The target is a carboxymuconolactone decarboxylase-like domain-containing protein.

Target sequence: MVDFTLHTPETAPDGASERLAAAQKSLGFVPSLWAIQAEAPALLEGYQTLAAIFDKTSFTATERQTVMITVNFDNECTFCMAAHTGIAKSQGVPDDVIEALRNDTPLPDAKLEALRRFTRAVVTTRGWVEDSDVEAFLAAGYGRQQVLEVILGVGLKVLSNYTNHVADTPLNEAFQTFAWTKPSAQAAE

Starting minibinder sequence: SLRYDPSSPFDRRLLRAARIVYGEDAEGIRAFFAEFSEAMPIFRTLFRAAGGDAERFREALRDFSRI

All structures and binding effects described here are computed predictions, untested by experiment.

The first mutant combines R13A and E38D. Binder R13, in helix 1, has no stable target contact, while E38, in helix 3, forms a salt bridge with target K89. The pair is predicted to make binding stronger. A13 stays off the interface, D38 keeps the bridge and also packs against K89, and binder T45 meets target F29. The shorter acid may fit the lysine more closely, although neither substitution is tested alone. This mutant becomes the parent sequence.

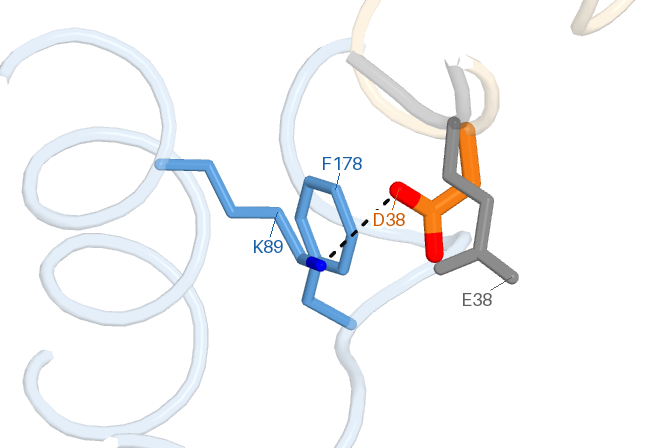
E38D beside target K89 and F178, with the old side chain gray, the new one orange and target residues blue. Each close-up shows one of several predicted models, with close polar atoms joined by dashes; the text follows the consensus of the predictions, so the two can differ.

T45I and F64L alter a threonine resting on target F29 and a helix 4 phenylalanine covering target G86, I87, S90 and F175. With both, affinity is expected to hold roughly steady. I45 adds target A174, whereas L64 retains only I87 and F175, so gains and losses may cancel. The parent sequence is kept.

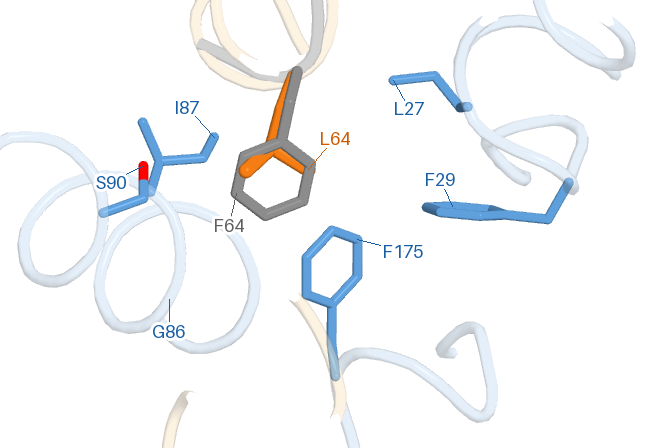
F64L with target L27, F29, G86, I87, S90 and F175.

F43E and L46F replace helix 3 residues that contact target S90 and L27, respectively. The computed change in binding is a large decrease, and neither is kept. Both contacts persist, but binder A49 and I67 lose L27, and T45 loses target F29. Partly burying a charge, or crowding L27 with a ring, could be responsible.

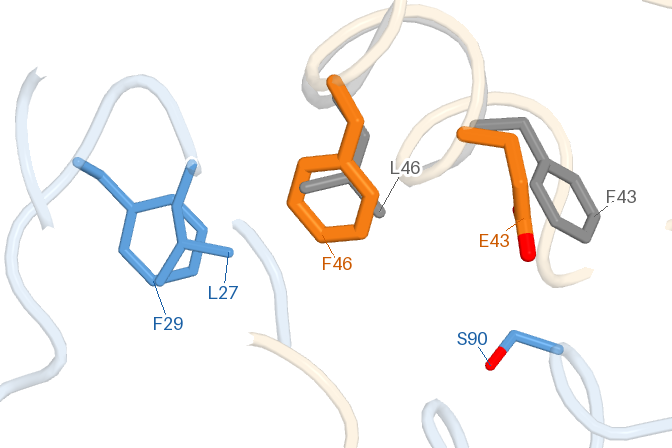
L46F and F43E with target L27, F29 and S90.

F36G removes a loop side chain with no stable contact in this parent, and L46V shortens the leucine against target L27. This mutant's modelled affinity sinks below that of the parent sequence, which stands. V46 only grazes target S26 and L27, suggesting that valine lacks the reach; glycine may also loosen the loop.

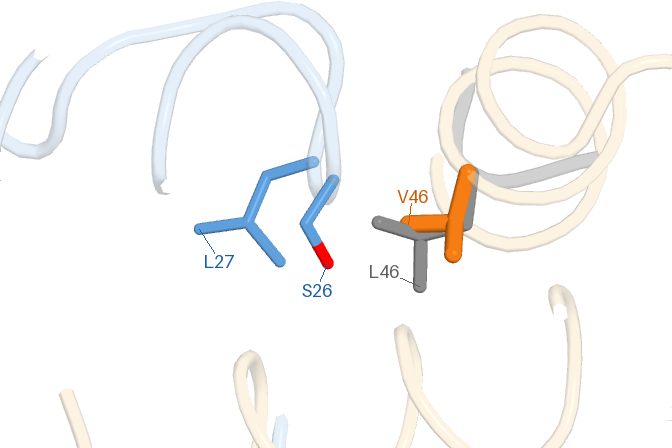
L46V with target S26 and L27.

R66M and I67G change the binder's C-terminus. R66 lies on target A51 and A52 and forms a salt bridge with D55, while I67 packs against target L27, P31 and W34. According to the model, the pair greatly diminishes binding, and it is dropped. M66 keeps only A52, and G67 only a backbone hydrogen bond to target Y47. The lost charge pair and nonpolar packing are both plausible causes.

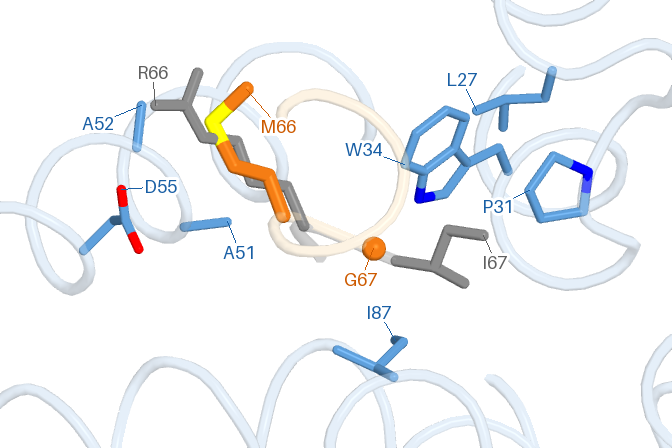
I67G and R66M with target L27, P31, W34, A51, A52 and D55.

A39L enlarges a helix 3 alanine touching target K89, and F64L again replaces the ring over target G86, I87, S90 and F175. Together they make predicted binding stronger. L39 spans target G86, K89, S90 and F178, while L64 holds I87 and F175. L39 may thus cover surface that the smaller residue 64 vacates. Both enter the parent sequence.

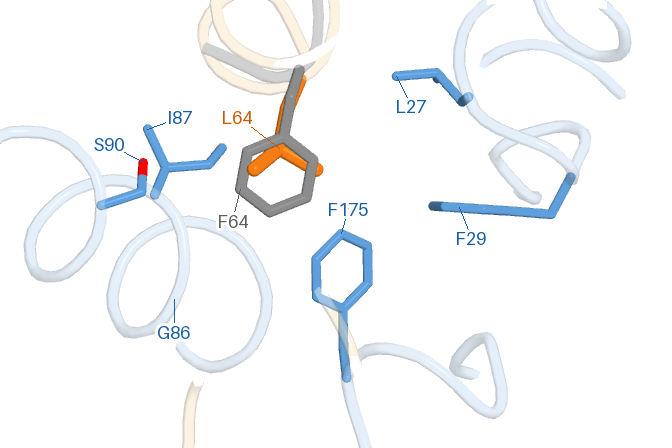
F64L among target residues including G86, I87, S90 and F175.

Y22L replaces a helix 1 tyrosine hydrogen-bonded to the backbone of target S90, and F36V a ring now lying against target K89 and D95. Should the binder carry both, its affinity is expected to fall. Neither new residue holds a stable contact, probably because both are shorter and leucine has no hydroxyl. The parent sequence is unchanged.

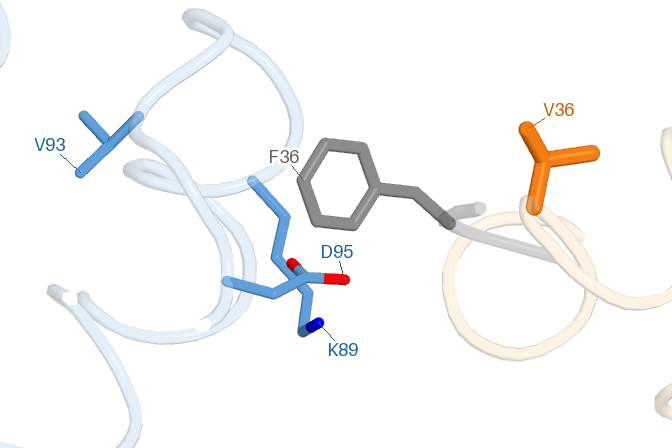
F36V with target K89, V93 and D95.

A49E, in helix 3, and A60T, in helix 4, replace alanines that skim the target, at K25 through G28 and at S26 and L27, respectively. The predicted result is a large decrease in binding, so neither is retained. E49 presses on target L27 and G28, and T60 on S26. The added contact may amount to crowding, or place a charge against nonpolar surface.

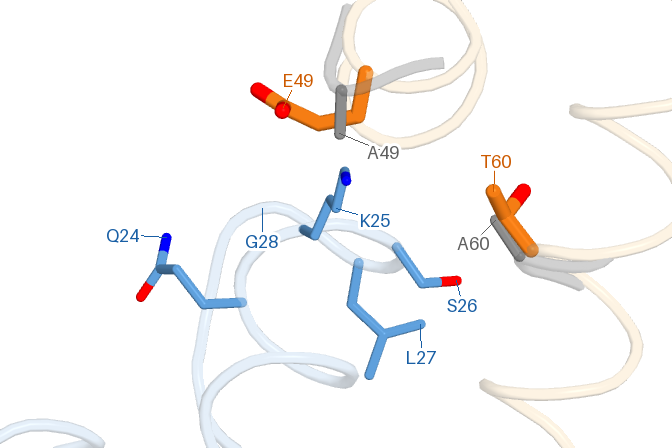
A49E and A60T with target Q24 through G28.

D38F replaces the aspartate that pairs with target K89 and touches F178, while T45Q changes a threonine brushing target L27 and F29. Computed affinity drops far below that of the parent sequence, which is kept. F38 retains only F178, Q45 makes merely glancing contacts, and binder E35 now lies near target D95. Losing the salt bridge and bringing like charges together may both contribute.

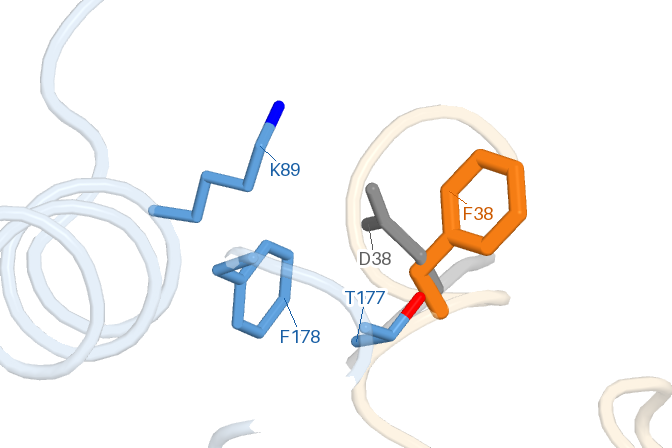
D38F with target K89, T177 and F178.

E35Y changes a helix 2 residue in marginal contact with target D95, and A60T again replaces the alanine near target S26 and L27. The model indicates diminished binding, and the pair is set aside. Y35 packs against target K89 and D95 and hydrogen-bonds to the backbone of V93 and D95, while T60 meets S26. However, binder F36 and D38 lose their packing on K89, so the new contacts may displace more useful ones.

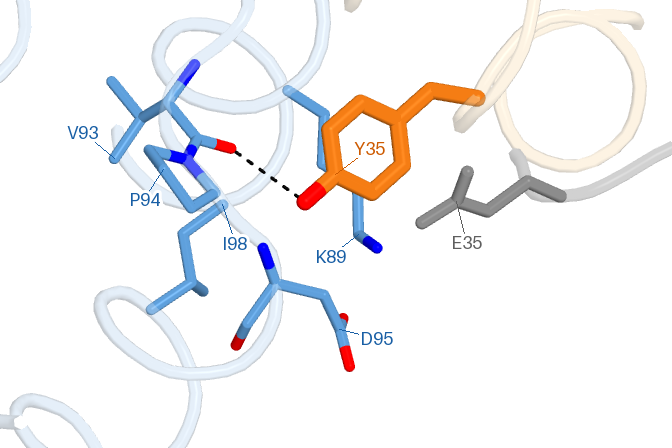
E35Y with target K89, V93, P94, D95 and I98, the old binder overlaid on the new pose.

D38L and L39Q alter neighbors that both contact target K89 and F178, with L39 also covering target G86 and S90. They make modelled binding weaker and are not kept. L38 touches only F178 and Q39 only K89. The missing salt bridge and reduced nonpolar packing probably underlie the decline.

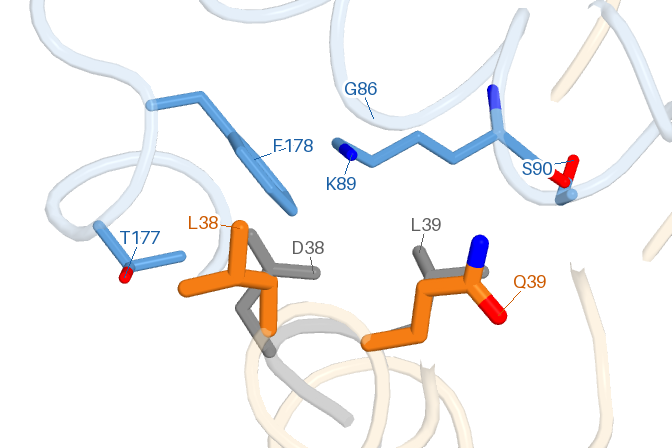
L39Q and D38L with target G86, K89, S90, T177 and F178.

D63N replaces a helix 4 aspartate that hydrogen-bonds to target S26 and touches L27; I67F enlarges the residue on target P31, W34 and F175. If the binder carries both, predicted affinity falls sharply, so the parent sequence stays. N63 keeps the hydrogen bond but loses L27, and F67 adds target L33, F79, A83 and I87. These contacts do not readily explain the loss, though the ring may overfill its site or the aspartate's charge may matter.

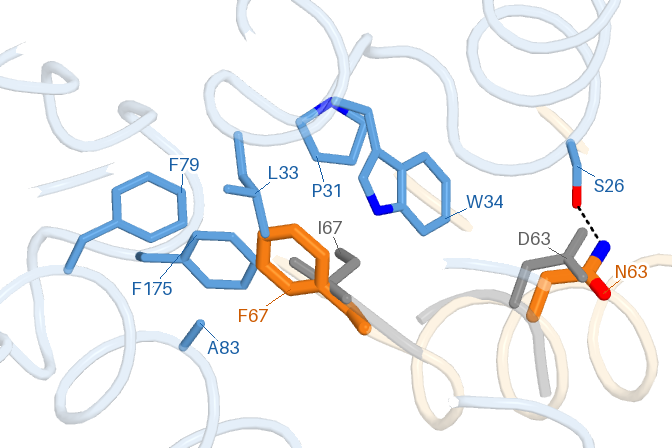
I67F and D63N with target S26, P31, L33, W34, F79, A83 and F175.

F36W enlarges the ring on target K89 and D95, and A49L the alanine bordering target K25 through G28. The computed effect is a large decrease in binding, and both are discarded. W36 has no lasting contact, L49 meets target L27, and binder I42 and L64 lose some packing. The extra bulk may shift the binder out of its close fit.

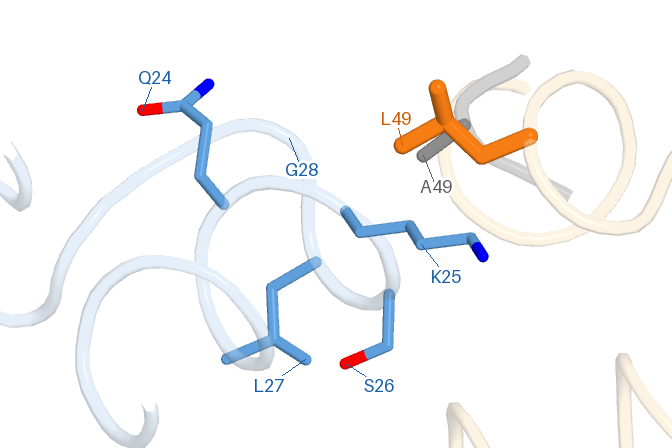
A49L with target Q24 through G28.

D38P replaces the salt-bridge partner of target K89, and L61M a helix 4 residue just reaching target S90. Predicted affinity sinks below that of the parent sequence, which is retained. P38 contacts only target F178, M61 remains peripheral, and binder F36 leaves target K89 and D95. Loss of the charge pair is again a likely factor.

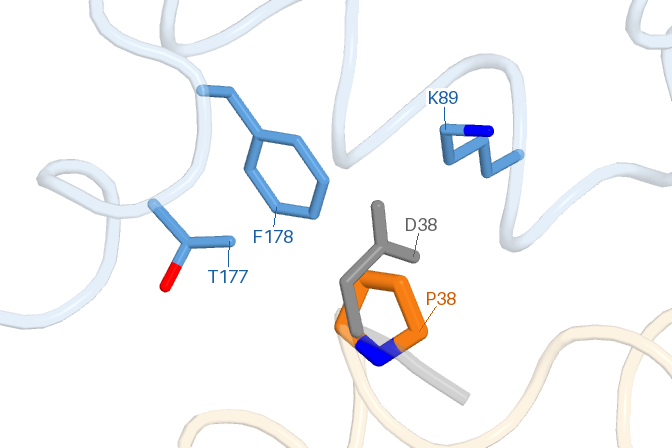
D38P with target K89, T177 and F178.

L39A removes the leucine spanning target G86, K89, S90 and F178, while I42L reshapes a helix 3 residue on target A174, F175 and F178. By the model's account, the pair enhances binding. A39 touches only K89, but L42 takes over G86. Binder D38 gains a backbone hydrogen bond to target T177, and binder F36 and T45 reach target G92 and F29, respectively. Helix 3 may seat better with this combination, which joins the parent sequence.

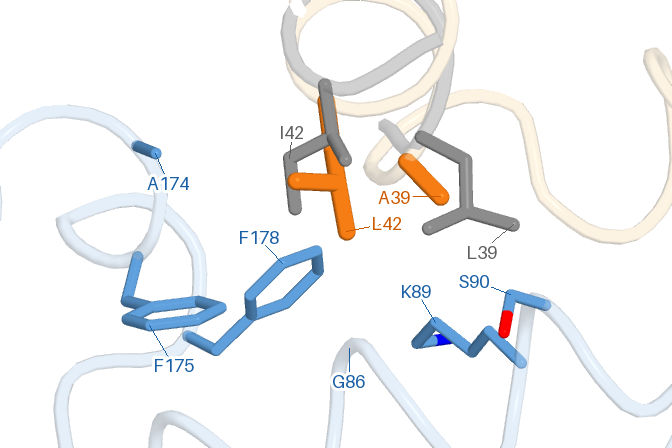
L39A and I42L with target G86, K89, S90, A174, F175 and F178.

D38Y replaces the aspartate engaging target K89 and T177, and F43A removes the ring on target S90. The pair is predicted to make binding weaker and is not adopted. Y38 keeps only the backbone bond to T177, A43 has no stable contact, and binder F36 and A39 lose K89. Either the lost bridge or the lost ring could account for this.

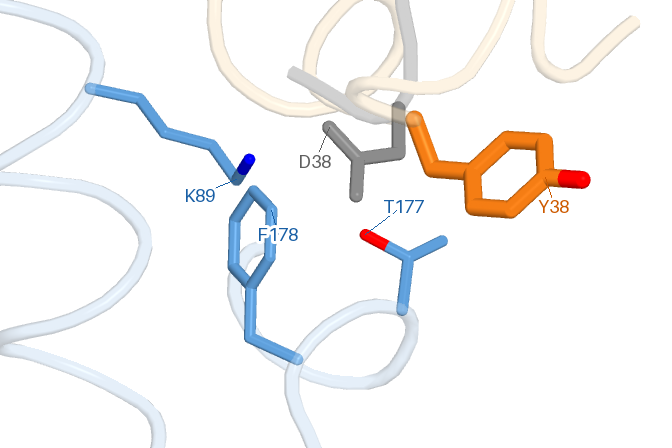
D38Y with target K89, T177 and F178.

The best design overall carries R13A, E38D, I42L and F64L, with position 39 back at alanine. It is predicted to bind far better than the start, and its interface is modelled with confidence.

Final sequence: SLRYDPSSPFDRALLRAARIVYGEDAEGIRAFFAEFSDAMPLFRTLFRAAGGDAERFREALRDLSRI

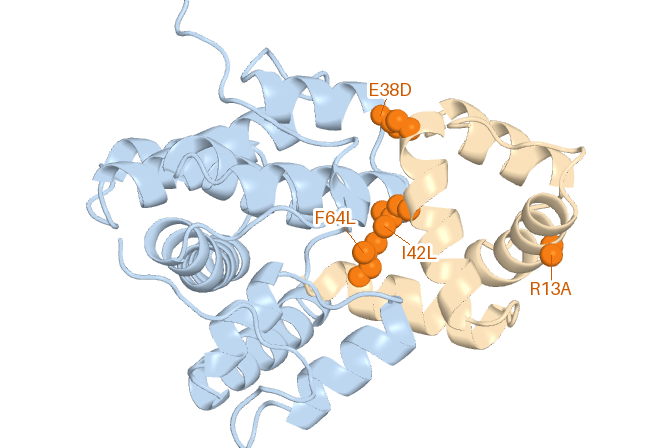
The final complex, with the target pale blue, the binder pale orange and side chains that differ from the start as orange spheres.

Since substitutions come in pairs, preferences at single positions are inferences. The predictions favor aspartate at binder position 38, paired with target K89; every mutant lacking an acid there fares worse. Nearby, they favor binder Y22 bonding to the backbone of target S90, phenylalanines at 36 and 43, and A39 combined with L42 over target G86. Binder L46 suits target L27, and L64 is accommodated on target I87 and F175. At the C-terminus, they favor binder D63 against target S26, R66 against target D55, and I67 on the nonpolar patch around target P31 and W34.

The predictions disfavor enlarging binder A49 or A60, and either shrinking or enlarging F36, L46 or I67. Against this target, matched side-chain size and intact charge pairs appear to matter more than additional contacts.